# Substitutions in a nanobody designed against ThiS

The target is thiamine biosynthesis protein ThiS from *Marinomonas piezotolerans*.

Target sequence: MIRKLLQDHYSKPFSKEHAMQLSVNDELIQSEHNLLGDLIETVVPREQRVAVAVNQQIVPRSQWSKHVLKDNDRIDIFESIAGG

Starting nanobody (VHH), numbered sequentially along the chain: QVQLVESGGGLVQAGGSLRLSCAASGFTFSELILAWYRQAPGKEREWVAAINSAGDSTRYADSVKGRFTISRDNAKNTVYLQMNSLKPEDTAVYYCNVIEFPDPYDERQYWGQGTQVTVSA

Modelled complex:
Amino acid sequence: MIRKLLQDHYSKPFSKEHAMQLSVNDELIQSEHNLLGDLIETVVPREQRVAVAVNQQIVPRSQWSKHVLKDNDRIDIFESIAGG
Amino acid sequence: QVQLVESGGGLVQAGGSLRLSCAASGFTFSELILAWYRQAPGKEREWVAAINSAGDSTRYADSVKGRFTISRDNAKNTVYLQMNSLKPEDTAVYYCNVIEFPDPYDERQYWGQGTQVTVSA
């Protein structure tokens, strides 16, 4: 535990090197999540109908909890239902 | 019953243009997420372009940005891919893809049969 906390603090202070840099709909973000499912829960309202592509490949909702993100992954999110 | 029918593929010289169409029936079209994919021989199928159900958000693969345009015509239940400045590396079978959500957690995908695009040097 202490060793991990020191590594996180040491790598993070200036550039947020512990967080992943991701592109979400062409916006660069720093994410502390390494699983797609956790990221999507942060950026998409609950029960919003969305499709998600990672690096130009659709990742079905059934796989979001297992999909491991990598630094500089490109994520595209598409909504279903206008205004709904 | 649902149906997706692609058309508009063919042989074209590099620098040329093609417009692909995909007519969808048996869906509530205005609620679909629509996309185009392509698969070159010996390669995995890759996403090319997508448009959300409202039509106000379009996304493109980096390799086609600025050259390809996805659009939808809800009156005709049709999604289009306008392909300009074509290159030999765009040669592939292009597939129409639709995603519907009968409920938020029931994601269903459907695919067309594909249309061949061949770009000669």

All structures and outcomes described here come from computational prediction, not from experimental measurement.

## 1. Ala50Phe + Arg59Lys

Predicted binding is reduced by this CDR2 pair. In the starting nanobody, Ala50 lies against target Phe78, while Arg59 packs on the same ring and forms salt bridges with target Asp26 and Asp76. Enlarging one side chain and shortening the other may disturb this shared site, but the variant has no reliable pose in which to check. The starting design remains the parent sequence.

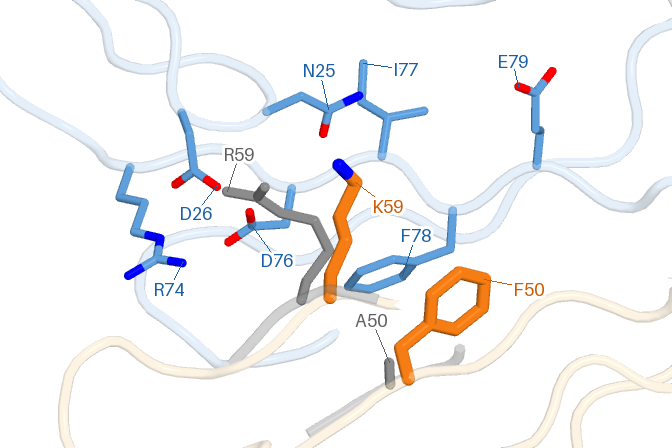
Arg59Lys and Ala50Phe near target Asp26, Asp76 and Phe78, with old side chains in gray, new ones in orange and target residues in blue. These views use one predicted model apiece and draw its polar contacts as dashes; only those that persist from model to model count as bonds in the text.

## 2. Ile33His + Asp103Asn

Predicted affinity falls sharply. Binder Ile33, in CDR1, packs against target Ala51, Phe78, Glu79 and Ser80, whereas Asp103, in CDR3, only grazes target Arg49. The variant cannot be placed with confidence. A polar imidazole plausibly suits the largely nonpolar site less well than isoleucine, although the two effects are not separated.

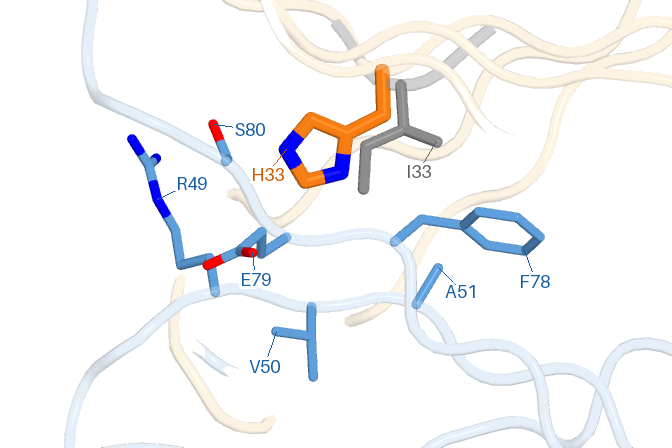
Ile33His with target Ala51, Phe78, Glu79 and Ser80.

## 3. Ile33Asn + Ala54Leu + Phe101Ile

Computed binding goes down, and the nanobody shifts on the target. Asn33 trades the packing of isoleucine for a hydrogen bond to the backbone of target Glu79. In CDR3, Phe101 rests on target Arg49, Val50, Ala51 and Ser80, but Ile101 only brushes Ala51. Binder position 54 makes no stable contact with either residue. Lost nonpolar packing is a likely cause, and the parent sequence is kept.

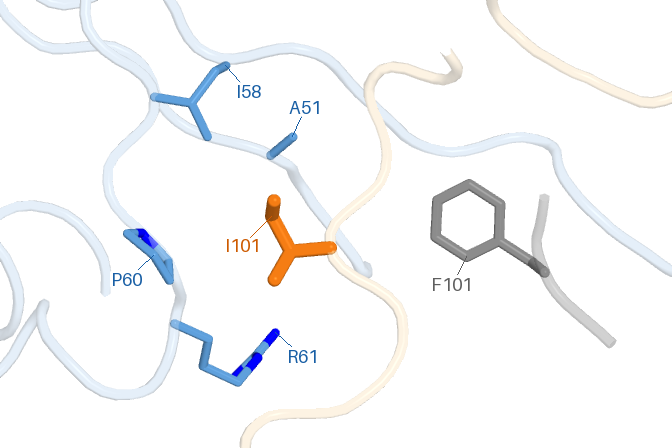
Phe101Ile near target Ala51, Ile58, Pro60 and Arg61, with the old binder superposed on the new pose.

## 4. Ser53Arg + Tyr105His

This pair is predicted to weaken binding greatly. Ser53, in CDR2, hydrogen-bonds to the backbone of target Glu79 and Ile81, and Tyr105, in CDR3, packs on target Glu47 and Arg61. No dependable pose emerges. Arginine may be too bulky so near the target backbone, and histidine offers less packing surface than tyrosine.

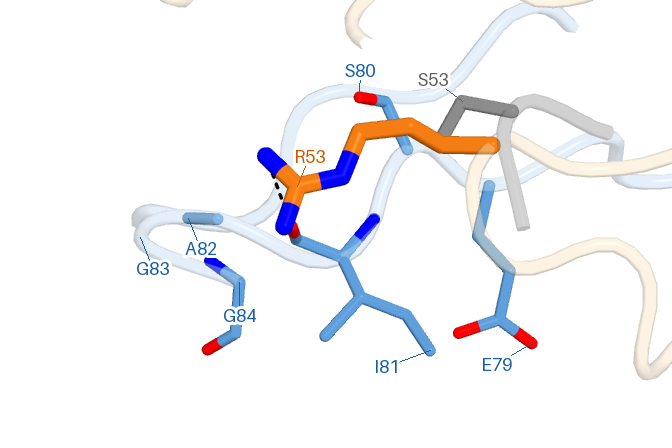
Ser53Arg beside target residues Glu79 to Gly84.

## 5. Ala50Phe + Arg108Thr

Predicted binding is improved. Binder Ala50 touches only target Phe78, whereas Phe50 reaches both Phe78 and Ala51. Position 108, in CDR3, has no persistent contact before or after. Binder Glu31 gains a salt bridge to target Arg49 and Ile33 reaches target Val50, while Trp47 leaves target Phe78 and some backbone hydrogen bonds are lost. Fuller coverage of the hydrophobic patch is a reasonable explanation, though Thr108 could contribute indirectly. This variant becomes the parent sequence.

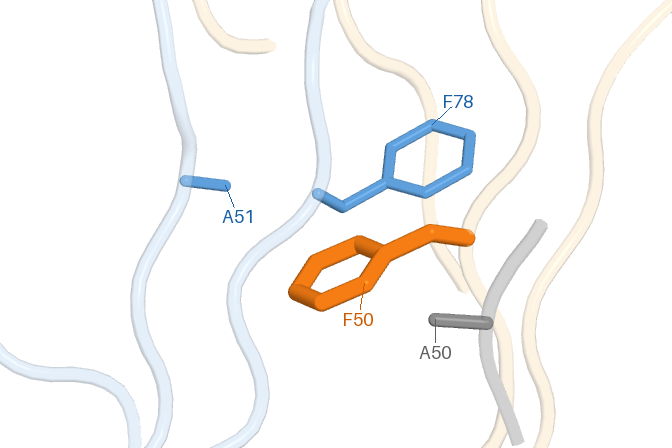
Ala50Phe with target Ala51 and Phe78.

## 6. Ser57Leu + Arg59Lys

Computed binding drops steeply. In CDR2, Leu57 packs on target Phe78 as serine does, and Lys59 retains the salt bridges to target Asp26 and Asp76 while losing contact with target Asn25. Farther away, binder Glu31 loses its salt bridge to target Arg49. The modest local changes do not readily account for so large a drop, and neither substitution is kept.

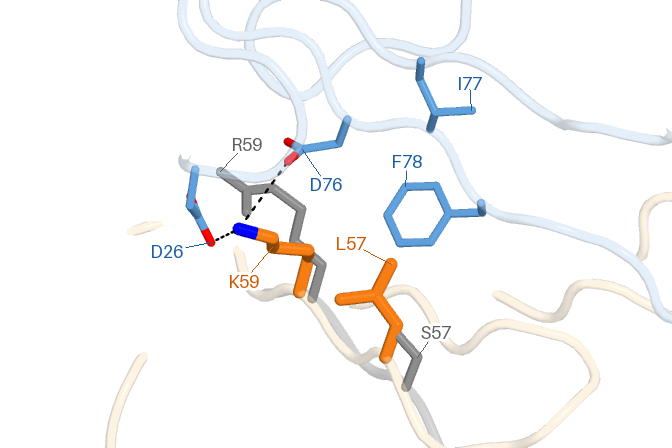
Arg59Lys and Ser57Leu near target Asp26, Asp76 and Phe78, with the old binder overlaid on the new pose.

## 7. Glu31Asp + Arg59Lys

Predicted affinity rises. In CDR1, Asp31 preserves the salt bridge to target Arg49 and adds a hydrogen bond to target Ser80, giving up the packing of glutamate on Arg49 and Ile81. Lys59 keeps target Asp76 and Phe78 but loses Asn25 and Asp26. Binder Tyr105 also gains a backbone hydrogen bond to target Arg61.

The shorter acid may be better placed to serve two polar partners. Arg59Lys also occurs in variants 1 and 6, so its value appears to depend on context. Both substitutions enter the parent sequence.

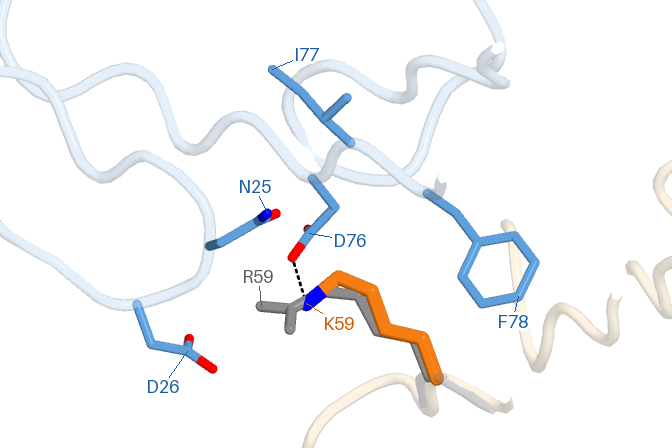
Arg59Lys with target Asn25, Asp26, Asp76 and Phe78.

## 8. Asp31Thr + Tyr105Leu

Predicted binding is strongly reduced. Threonine lacks the charge with which binder Asp31 pairs with target Arg49, and leucine removes the ring that Tyr105 lays against target Glu47. Either loss could matter, but the modelled pose is too uncertain to assign new contacts.

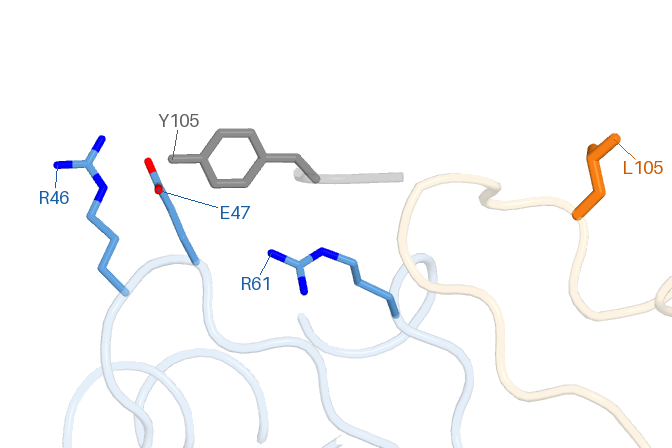
Tyr105Leu near target Arg46, Glu47 and Arg61, with the variant superposed on the earlier design's pose.

## 9. Leu32Phe + Ile99Val + Pro104Ser

Together these are predicted to weaken binding considerably. In CDR3, Val99 still packs on target Ala51, while Ser104 loses proline's faint contacts with target Glu47 and Arg49. In CDR1, Phe32 loses leucine's marginal contact with target Ser80. Binder Asp31 also releases both of its target partners, Arg49 and Ser80. The effect may be indirect, with a bulkier neighbor displacing Asp31 or the loss of proline loosening CDR3.

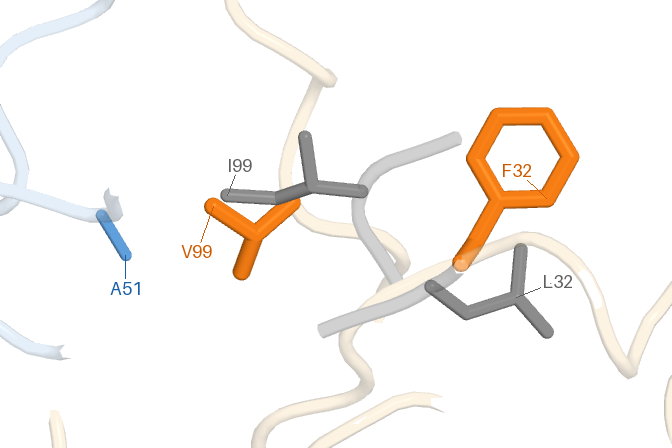
Ile99Val and Leu32Phe, with target Ala51.

## 10. Asp31Ala + Tyr105Leu + Gln109Ser

Predicted affinity falls markedly. Alanine can reproduce neither side-chain interaction of binder Asp31, position 105 again loses its ring, and serine shortens a CDR3 residue that packs on target Ile58. No trustworthy pose is obtained. Because this variant shares Tyr105Leu with variant 8, the two do not independently establish a need for Asp31.

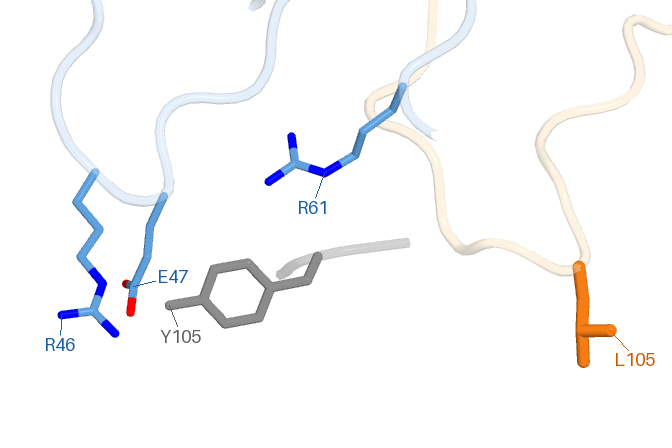
Tyr105Leu with target Arg46, Glu47 and Arg61, shown with the variant placed on the earlier design's pose.

## 11. Leu32Thr + Phe101Trp

Computed binding goes down. Binder Thr32, like leucine, only skims target Ser80. Trp101 extends the packing of phenylalanine from target Arg49 to Val50 and Ser80, and binder Ser53 gains hydrogen bonds to Ser80, although Ser57 leaves target Phe78. The mostly expanded contacts do not explain the decline, and the parent sequence is unchanged.

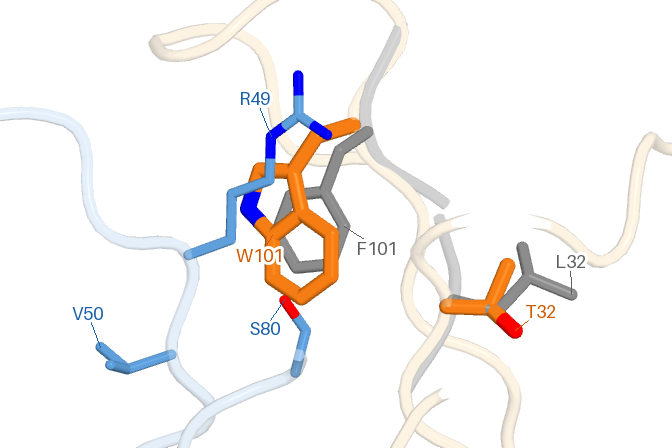
Phe101Trp and Leu32Thr with target Arg49, Val50 and Ser80.

## 12. Ser53Thr + Tyr105Gln

Predicted binding is greatly reduced. Binder Ser53 has no stable contact in the current parent sequence, and Thr53 makes only glancing ones with target Ser80 and Ile81. Gln105 loses tyrosine's packing on target Glu47 and its backbone hydrogen bond to target Arg61. The polar contacts of binder Asp31 disappear too, suggesting that the disturbance spreads beyond the substituted positions.

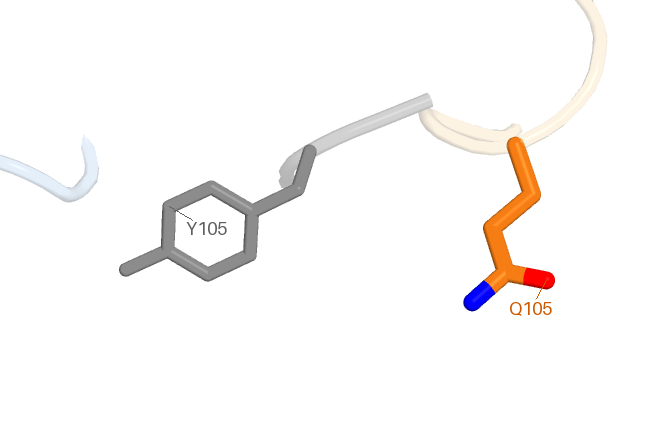
Tyr105Gln with the old binder overlaid on the new pose, where no target residue is near enough to be drawn.

## 13. Ile33Leu + Ile51Leu + Ser57Asp

A large fall in predicted affinity follows. Binder Leu33 keeps target Ala51, Phe78 and Ser80 but loses Val50. In CDR2, Leu51 and Asp57 no longer touch target Phe78, which Ile51 grazes and Ser57 packs against. Binder Asn52 also leaves that ring, although Trp47 gains contact with it. Weaker CDR2 packing around Phe78 may be responsible, since a carboxylate is a poor partner for a nonpolar surface.

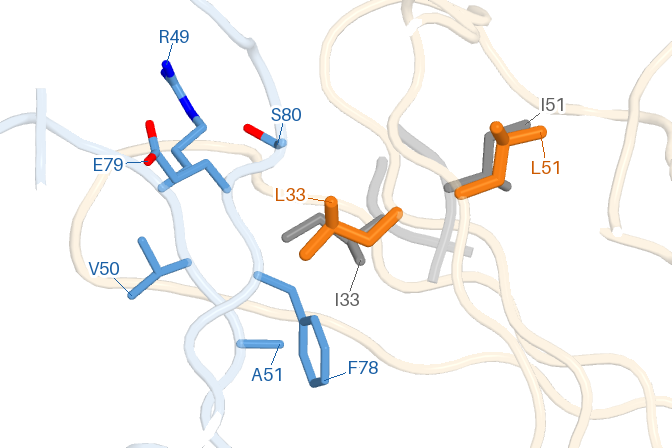
Ile33Leu and Ile51Leu with target Val50, Ala51, Phe78 and Ser80.

## 14. Phe29Ser + Asp103Arg + Asp106His

This combination is predicted to strengthen binding. Position 29, in CDR1, makes no steady contact with either residue. In CDR3, Arg103 loses aspartate's slight contact with target Arg49, and His106 just reaches target Arg61. The clearer gains lie elsewhere: binder Tyr105 hydrogen-bonds to the backbone of target Arg46, and Ile33 packs on target Glu79. The substitutions may help the loops settle, but their own contacts do not explain the gain. All three join the parent sequence.

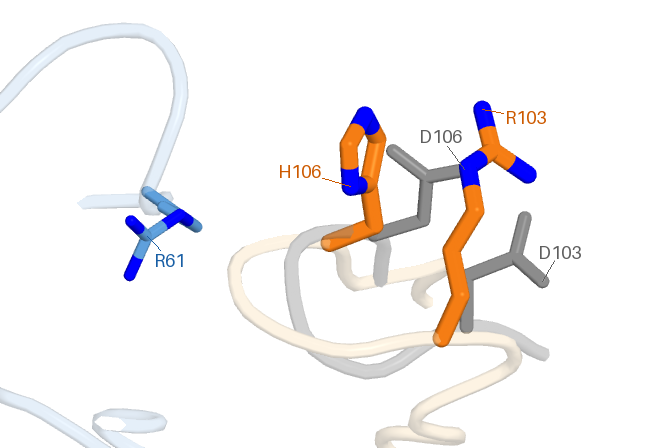
Asp106His and Asp103Arg, with target Arg61.

## 15. Asp31Tyr + Lys59His + His106Tyr

Computed binding goes down substantially, and the pose shifts. Binder Tyr31 packs on target Arg49 and Ala82 in place of aspartate's salt bridge and hydrogen bond. His59 retains target Phe78 but loses the salt bridge to target Asp76, and Tyr106 makes no lasting contact. Binder Ile33 also lifts off target Val50 and Ala51. The new aromatic packing probably cannot compensate for the lost charge pairs.

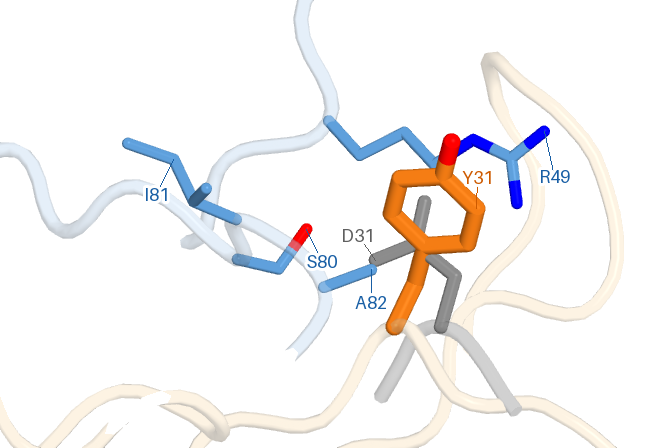
Asp31Tyr with target Arg49, Ser80, Ile81 and Ala82.

## 16. Phe50Ala + Tyr105Glu

Predicted binding is reduced. Reverting binder position 50 to alanine keeps target Phe78 but loses Ala51. Glu105 forms a salt bridge to target Arg46, while giving up tyrosine's hydrogen bonds and its packing on target Arg46, Glu47 and Arg61. The new charge pair apparently does not offset the removal of both rings, and the parent sequence is retained.

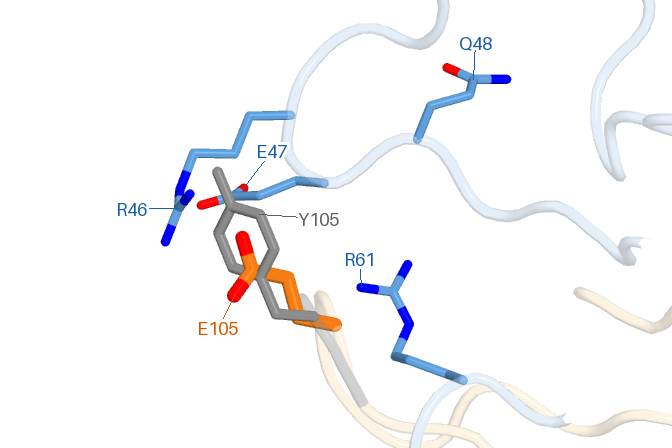
Tyr105Glu with target Arg46, Glu47, Gln48 and Arg61.

## Final design and target preferences

Variant 14 is the best design, with a confidently modelled interface and predicted binding far stronger than at the start. It carries Phe29Ser + Glu31Asp + Ala50Phe + Arg59Lys + Asp103Arg + Asp106His + Arg108Thr.

Final sequence: QVQLVESGGGLVQAGGSLRLSCAASGFTSSDLILAWYRQAPGKEREWVAFINSAGDSTKYADSVKGRFTISRDNAKNTVYLQMNSLKPEDTAVYYCNVIEFPRPYHETQYWGQGTQVTVSA

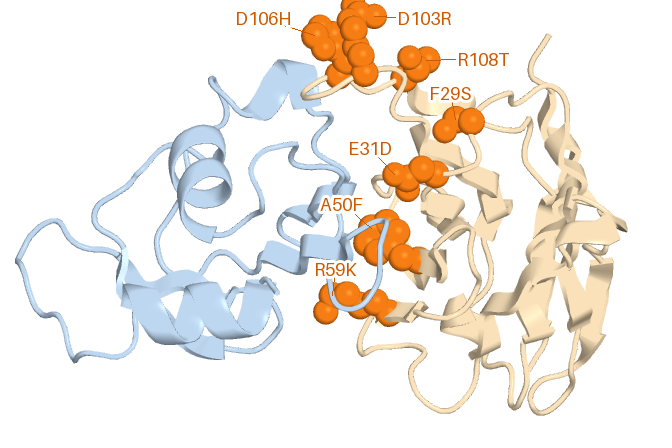
The final complex, with the target in pale blue, the binder in pale orange and side chains that differ from the start as orange spheres.

No substitution is tested alone, so the preferences below are inferences. The predictions favor close nonpolar packing on target Val50, Ala51 and Phe78, supplied by binder Ile33, Phe50, Ile99 and Phe101, with Asn52 and Ser57 at the edge of Phe78. Around this core they favor a short acid at binder position 31, facing target Arg49 and Ser80, and a long basic side chain at position 59, facing target Asp76. Binder Tyr105 covers target Arg46, Glu47 and Arg61, and every variant replacing it has lower predicted affinity. The framework adds Trp47 on target Gln56, Tyr37 and Trp111 on target Ile58, and salt bridges from Asp62 and Lys65 to target Arg74 and Asp26, respectively.

On the binder, the predictions argue against polar or differently branched residues at position 33, neutral residues at 31, larger side chains at 53 and 57, and replacing either Phe101 or Tyr105. They favor preserving the nonpolar core and its flanking charge pairs together over simply adding contacts.